Scientist: The target is the DUF2188 domain-containing protein from Microvirga: MSEQDLYVIRASGEGWAVHLGEETLGRFGERPQAIEAAVVVAEASARQGKAAGVVLEEGDDQVPIWDAGRDAYSDLS

The starting nanobody, numbered sequentially along its chain, is: QLQLVESGGGLVQAGGSMRLSCAASRNISPFNLGWHRQAPGKQRELVAKIEDGTTDYADSVKGRFTISRDNTKNTVYLQMNSLKVEDTAVYYCAARNFITGETYWGQGTQVTVSS

Predicted complex (target, then binder):
């Protein structure tokens, strides 16, 4: 039913982790590195035909970083 | 942890066709996907892969084998046509984490091509 891939970036110990559901996809020492990796895989999800997004989660806040459903192929318009 | 289970192997005559399936336990979108094989007494070799929507094949199988995926079923396929005795091997499904490069392997399925 739902085909959205939502990649979540969260603080994890002394660094940052990228998650997709229960799967931890990678860990990074710096937040910009985690964001870059998450966007790369989210763009790949979009190329596979799935709605995809990236959110930054810190405590109780979630900050939208990237949304393939709205802007995945802006180059095509 | 991602688990992969291959199926569809068996005995087939040379010139025949067979389709292998690989069921994944988790969403396969963040993984590069592939099929490898290991013939008796030989090292495991890449047969086919999908990386970021691009497929590539070992020279020995080009034009005969096709790799595909169905993300809604978390399944990877290998369609094998015009099979030769030299295609006899255990075939392994592989998924490589897009970020870390860590590779997960299935247990393999035997394909035997008789002359």
């Amino acid at each position: 039913m739902s085909e959205q891939d939502l990649y979540v970036i969260r603080a994890s110990g002394e660094g940052w982790a990228v998650h997709l559901g229960e799967e931890t996809l990678g860990r990074f020492g710096e937040r910009p590195q985690a964001i870059e990796a998450a966007v790369v895989v989210a763009e790949a999800s979009a190329r596979q035909g799935k709605a995809a997004g990236v959110v930054l989660e810190e405590g109780d806040d979630q900050v939208p970083i990237w949304d393939a459903g709205r802007d995945a192929y802006s180059d095509l318009s | 942890q991602l688990q992969l289970v291959e199926s569809g192997g068996g005995l087939v005559q040379a010139g025949g066709s067979m389709r292998l399936s690989c069921a994944a336990s988790r969403n396969i979108s963040p993984f590069n996907l592939g099929w490898h094989r290991q013939a008796p007494g030989k090292q495991r070799e890449l047969v086919a892969k999908i990386e970021d929507g691009t497929t590539d094949y070992a020279d020995s199988v080009k034009g005969r084998f096709t790799i595909s995926r169905d993300n809604t079923k978390n399944t990877v396929y290998l369609q094998m046509n015009s099979l030769k005795v030299e295609d006899t091997a255990v075939y392994y499904c592989a998924a490589r984490n897009f970020i870390t490069g860590e590779t997960y392997w299935g247990q393999g399925t035997q394909v035997t091509v008789s002359s």

Colleague: All structures and effects on binding here are computed predictions, not laboratory measurements.

Scientist: In the binder's CDR1, P30 rests against the target's L20 and L25. What does P30L do?

Colleague: It is expected to hurt badly, so the starting design remains our reference. The mutant has no reliable placement on the target. Leucine is larger and lacks the ring that restrains proline's backbone, so both fit and loop shape may suffer.

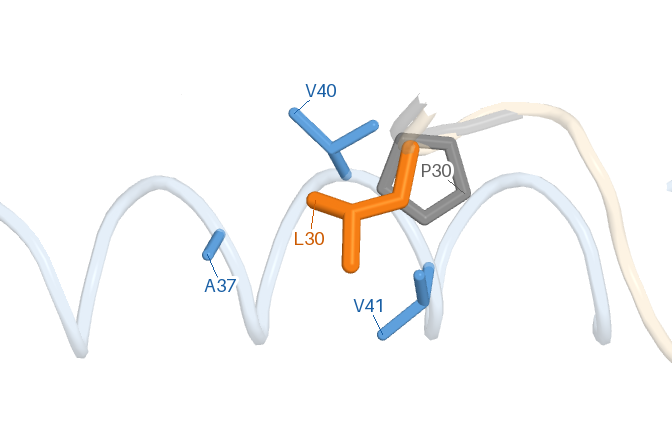
P30L near target A37, V40 and V41, with the earlier binder overlaid on the new pose, the old side chain gray, the new one orange and target residues blue. These views use one predicted model apiece and draw its polar contacts as dashes; a bond that most other predictions lack is treated as absent in the text.

Scientist: D52 in CDR2 lies against the target's R47 and forms a salt bridge with it. How does D52T fare?

Colleague: This mutation should hurt a great deal, and it leaves the binding pose uncertain. Threonine is polar but neutral, so the likely cost is the lost attraction to the positively charged arginine.

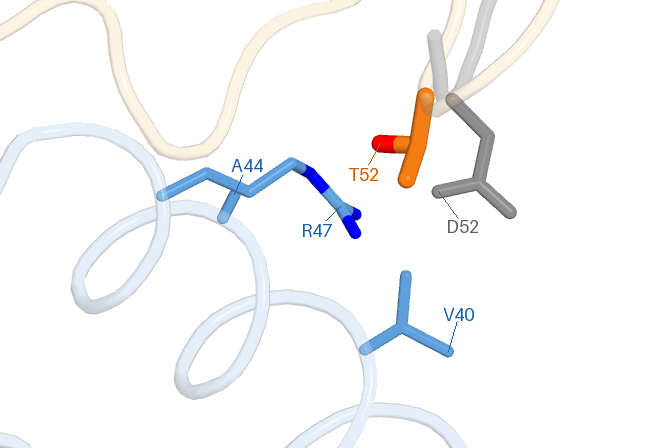
D52T near target V40, A44 and R47, with the earlier binder overlaid on the new pose.

Scientist: And D52Y, putting an aromatic ring in place of that salt-bridging aspartate?

Colleague: That too is expected to hurt severely, with no dependable pose. Tyrosine can stack against arginine in general, but both replacements suggest that this spot prefers a short, negatively charged side chain.

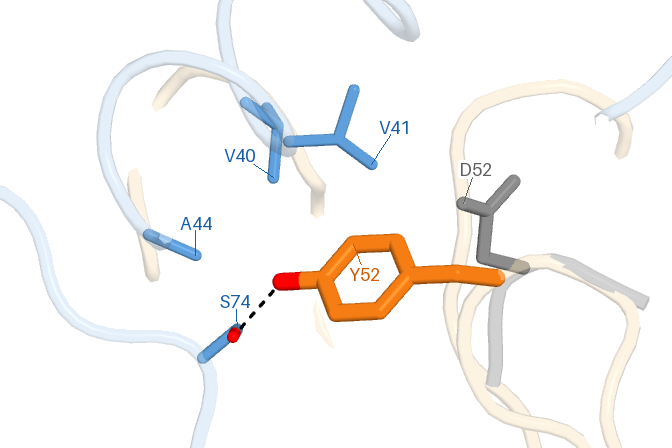
D52Y near target V40, V41, A44 and S74, with the earlier binder overlaid on the new pose.

Scientist: S29 in CDR1 hydrogen bonds to the target's D5 and, through its backbone, to the target's Q48. What about S29P?

Colleague: Expect it to hurt heavily. No convincing complex emerges. Proline has neither a hydroxyl nor a backbone amide hydrogen, so it probably cannot reproduce serine's hydrogen bonding.

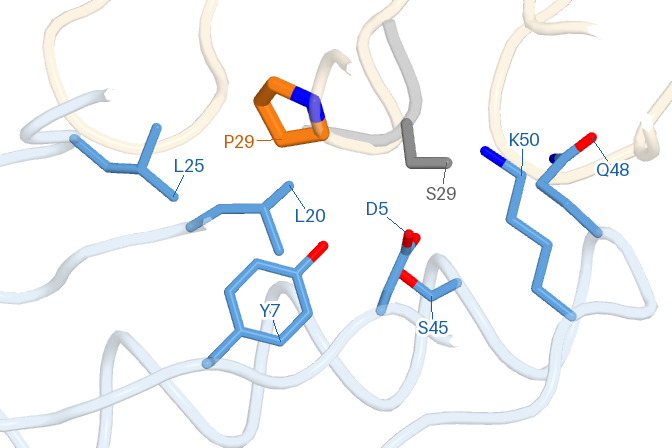
S29P with surrounding target residues, including D5, Y7 and Q48.

Scientist: In CDR3, T100 only grazes the target's L25 and G26. What happens with T100V?

Colleague: It is expected to make little difference, and the reference stays. Valine just brushes target L25. Elsewhere, binder P30 meets target Y7, while binder F31 leans on target E23 and binder Y104 hydrogen bonds to it, all without a net benefit. Valine resembles threonine in shape, which may be why it is tolerated.

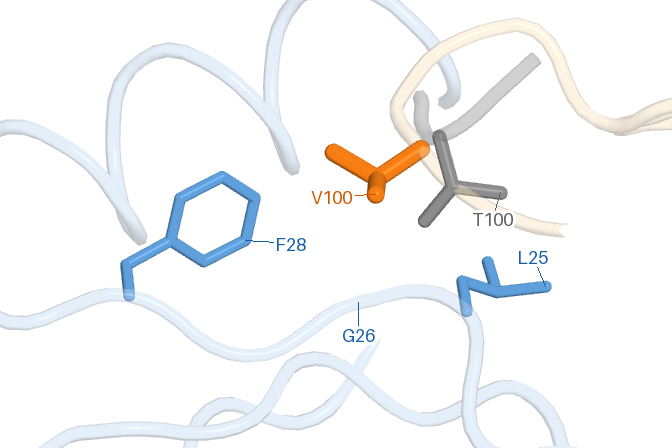
T100V beside target L25, G26 and F28.

Scientist: S29G removes the side chain that bonds to the target's D5. How does that compare?

Colleague: Glycine is predicted to hurt greatly, and the mutant's position is unresolved. Losing the hydroxyl and loosening the loop could both contribute.

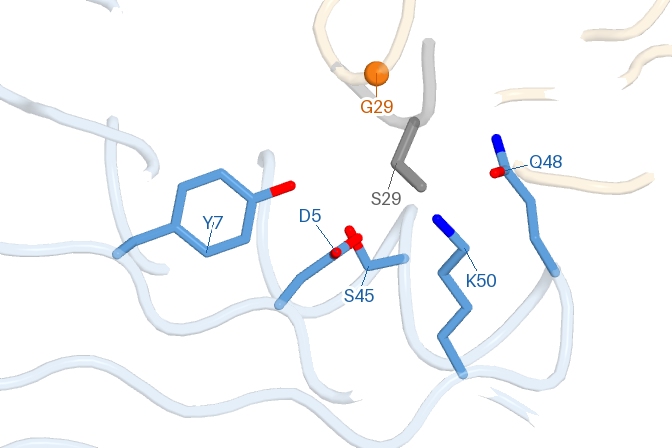
S29G among target D5, Y7, S45, Q48 and K50.

Scientist: What if the serine facing target D5 and Q48 becomes another polar residue, with S29Q?

Colleague: It is expected to hurt, though less drastically. There is again no trustworthy pose. Glutamine can donate hydrogen bonds, but it may be too long to make the one serine makes.

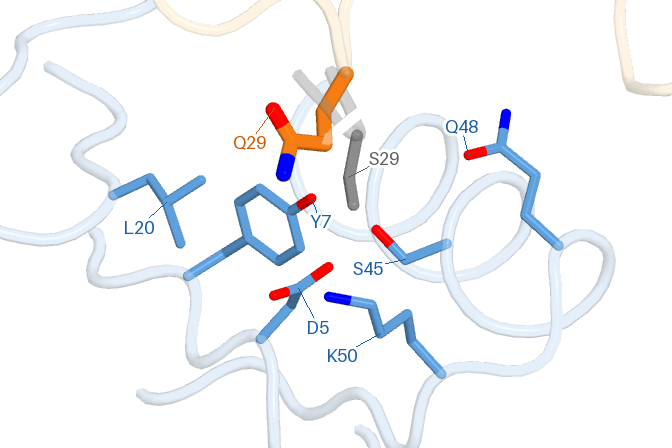
S29Q with nearby target residues, including D5, S45 and Q48.

Scientist: F98 in CDR3 sits against V41 and A44 on the target's helix. What does F98I give?

Colleague: This is expected to help a great deal, and the mutant becomes the reference. I98 keeps the contact with target V41 but not A44, and the binder's framework residue R69 now presses against target Q48. A smaller hydrophobic side chain may let the binder settle more comfortably along the helix.

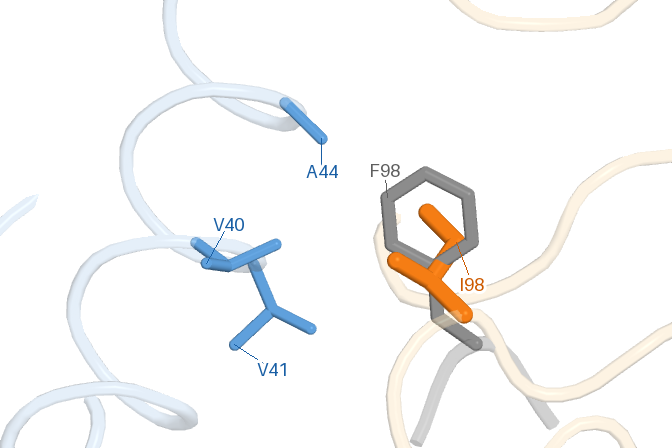
F98I beside target V40, V41 and A44.

Scientist: With I98 carried forward, the neighboring I99 touches the target's F28, A37 and V41. How about I99W?

Colleague: Tryptophan should hurt severely. The binder has no clear docking position. Isoleucine fits a hydrophobic patch between strand and helix, where the broad indole ring probably lacks room.

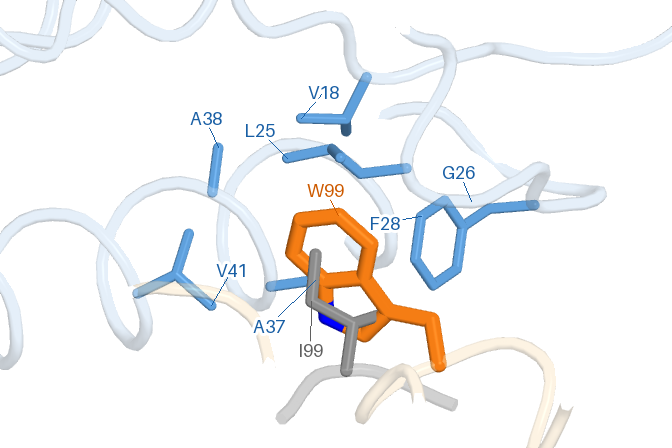
I99W with surrounding target residues, including F28, A37 and V41.

Scientist: Back in CDR1, P30Y replaces the proline lying on target L20 and L25. What is the result?

Colleague: It is expected to hurt badly, and its contacts cannot be assigned with confidence. Those strand leucines seem to suit a compact proline better than a long aromatic side chain.

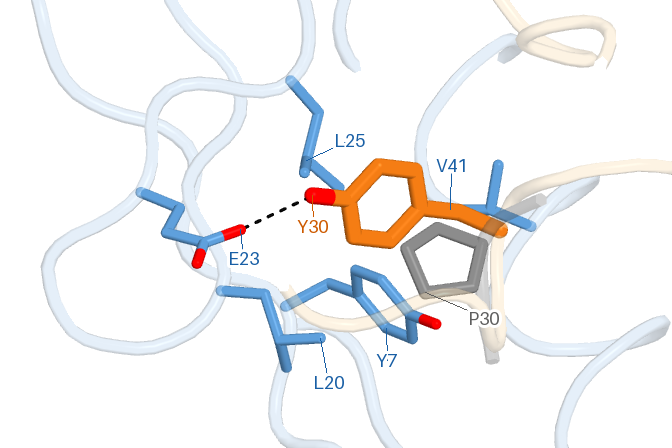
P30Y among target Y7, L20, E23, L25 and V41.

Scientist: In this reference, binder S29 hydrogen bonds to target D5 and Q48, with a backbone bond to Q48 as well. What does S29M do?

Colleague: The prediction is that it hurts greatly, leaving no settled pose. Methionine presumably brings nonpolar bulk to a polar site while offering no donor for the aspartate.

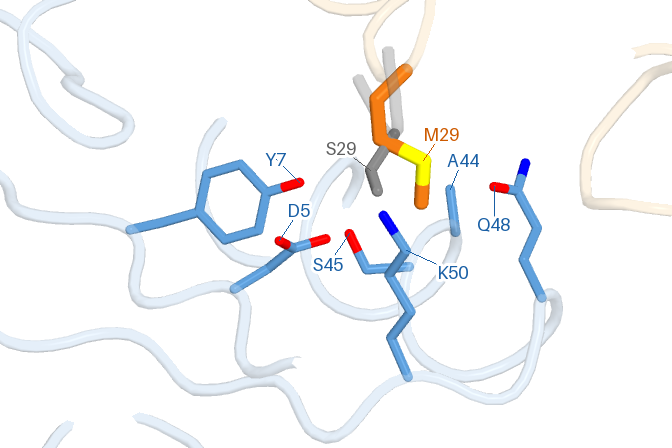
S29M with nearby target residues, including D5, S45 and Q48.

Scientist: F31 in CDR1 makes no consistent contact with the target. What comes of F31Y?

Colleague: It is expected to help, so the reference now carries both F98I and F31Y. Y31 hydrogen bonds to the target's E23, while binder R26 loses its salt bridge to that glutamate. The added hydroxyl is the only chemical difference, so the new bond plausibly outweighs the lost one.

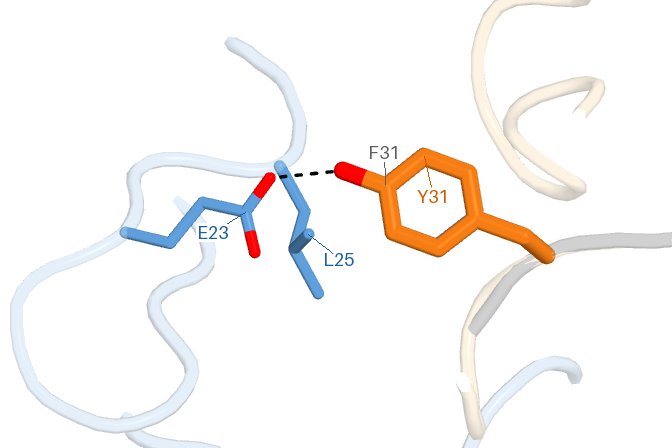
F31Y beside target E23 and L25.

Scientist: On that background, binder S29 still bonds to target D5 and, by its backbone, to Q48. How does S29G behave here?

Colleague: It is expected to hurt, though less than it does in the starting design. G29 only skims the target's D5, Y7 and S45, and serine's hydrogen bonds are gone. The carried mutations may together hold the binder in place without making up for that loss.

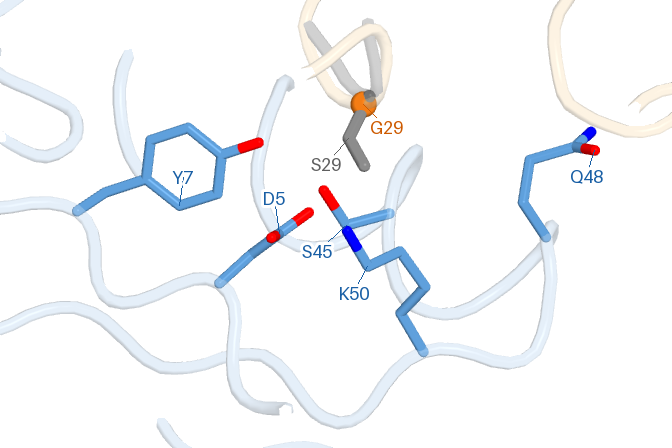
S29G among target D5, Y7, S45, Q48 and K50.

Scientist: P30E puts a negative charge where the binder meets target L20 and L25. What follows?

Colleague: Expect this to hurt heavily. The mutant finds no reliable arrangement with the target. Glutamate would probably pay to shed water beside the leucines, and proline's restraint on the loop is lost too.

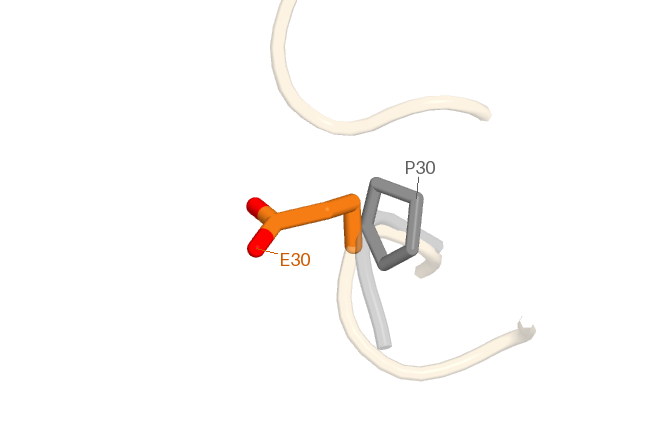
P30E with the earlier binder overlaid on the new pose and no target residue near enough to draw.

Scientist: And the opposite charge against the same leucines, P30K?

Colleague: Lysine is also expected to hurt badly, with the pose in doubt. Since aliphatic, aromatic, acidic and basic replacements all fare poorly, proline's compact shape and rigidity are a likelier explanation than charge alone.

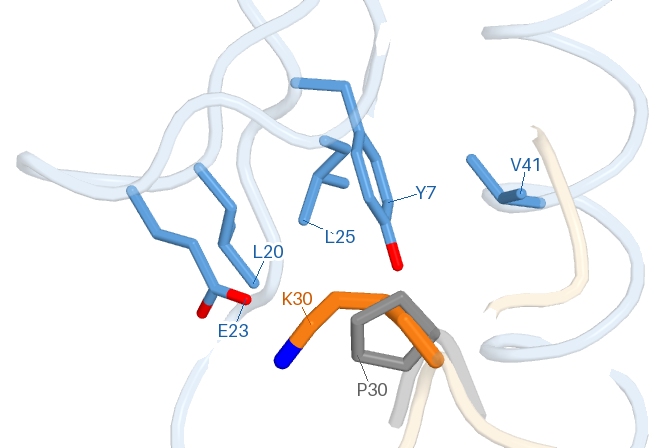
P30K among target Y7, L20, E23, L25 and V41.

Scientist: N97 in CDR3 hydrogen bonds to the backbone of the target's L25. How does N97T do?

Colleague: That mutation is predicted to hurt. T97 makes only glancing contact with the leucine, and the hydrogen bond disappears. Threonine's hydroxyl likely cannot reach the strand backbone as asparagine's amide does.

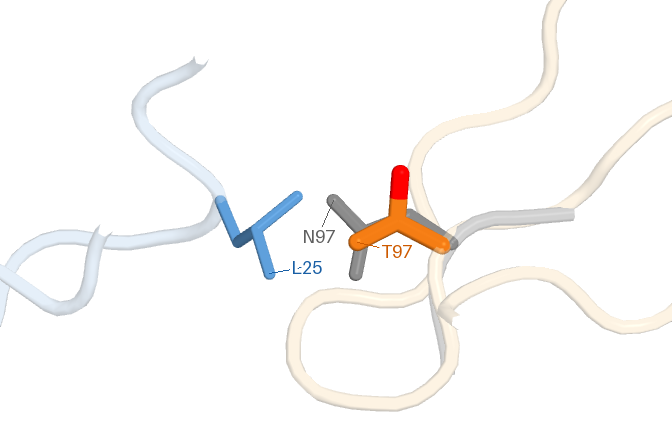
N97T beside target L25.

Scientist: Binder I98 rests on the target's V41. What about its isomer, with I98L?

Colleague: Predicted binding is essentially unchanged, so the reference keeps isoleucine. L98 also sits on target V41, and binder P30 gains a contact with that valine. The position appears to accept either branching pattern in a hydrophobic side chain of this size.

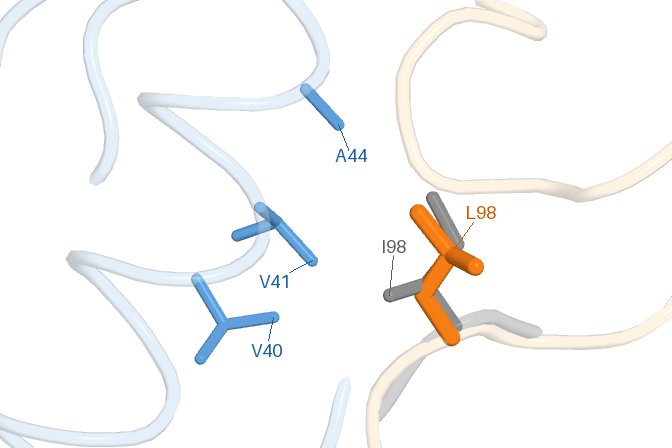
I98L beside target V40, V41 and A44.

Scientist: T100Q lengthens the CDR3 residue that lightly touches target L25 and G26. What is its effect?

Colleague: It is expected to hurt. Yet Q100 lies against the target's G26 and F28 and hydrogen bonds to the backbone of target R27, so the contacts do not explain the result. Ordering and desolvating a flexible polar side chain might cost more than they return.

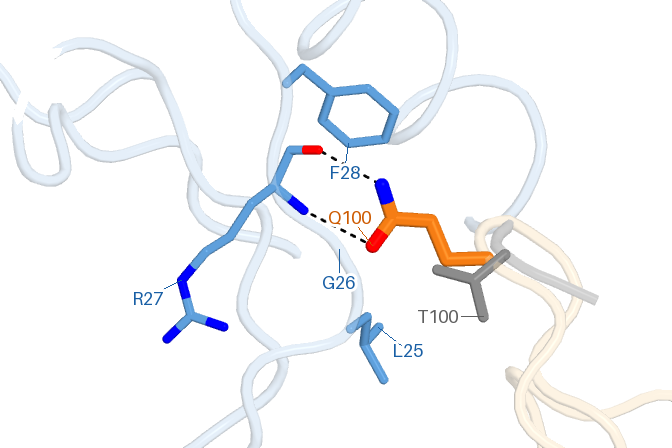
T100Q beside target L25, G26, R27 and F28.

Scientist: What about S29L, placing a branched hydrophobic residue where serine bonds to target D5 and Q48?

Colleague: Leucine is expected to hurt greatly. L29 leans on the target's Q48 and K50, but serine's hydrogen bonds vanish, as does the bond from binder framework residue N71 to target Q48. Its bulk seems to disturb a polar network that packing cannot replace.

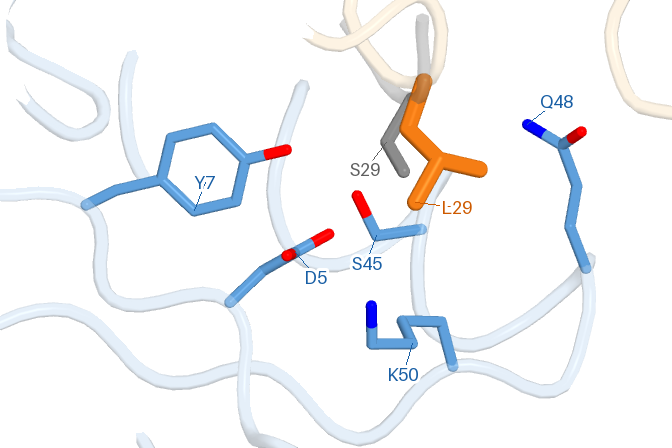
S29L among target D5, Y7, S45, Q48 and K50.

Scientist: Which design ranks best overall?

Colleague: The one carrying F31Y and F98I. Together they are expected to help greatly relative to the start, and the interface is predicted with confidence. Its sequence is: QLQLVESGGGLVQAGGSMRLSCAASRNISPYNLGWHRQAPGKQRELVAKIEDGTTDYADSVKGRFTISRDNTKNTVYLQMNSLKVEDTAVYYCAARNIITGETYWGQGTQVTVSS

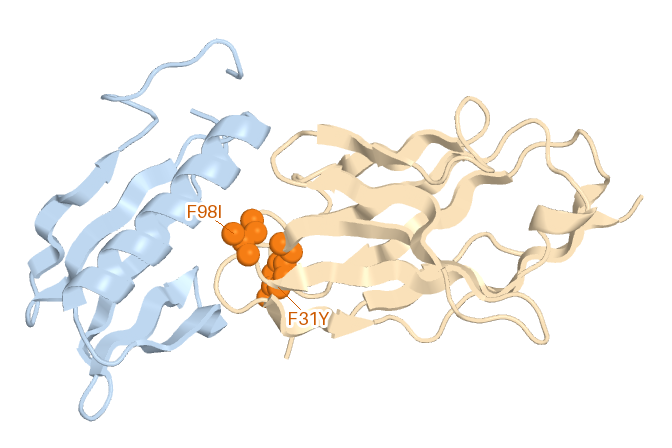
The whole final complex, with the target pale blue, the binder pale orange and the side chains changed by F31Y and F98I as orange spheres.

Scientist: So what does this target want from a binder?

Colleague: The predictions favor modestly sized hydrophobic side chains on its nonpolar face. Binder P30 covers target L20 and L25, isoleucine or leucine at binder position 98 meets target V41, and binder I99 nestles among target V18, L25, F28, A37 and V41.

Around these, they favor polar groups with suitable reach. Binder N27 and S29 hydrogen bond to target D5, while the S29 backbone and framework residues R69 and N71 engage target Q48, although no mutant probes N27, R69 or N71. The binder also does best with tyrosine at 31 for target E23, aspartate at 52 for target R47, and asparagine at 97 for the backbone of target L25.

They argue against replacing the binder's S29 or P30, removing the charge at 52, shortening 97, or using phenylalanine at 98 or tryptophan at 99. At binder position 100, they prefer a small threonine or valine to glutamine, even though glutamine touches more of the target.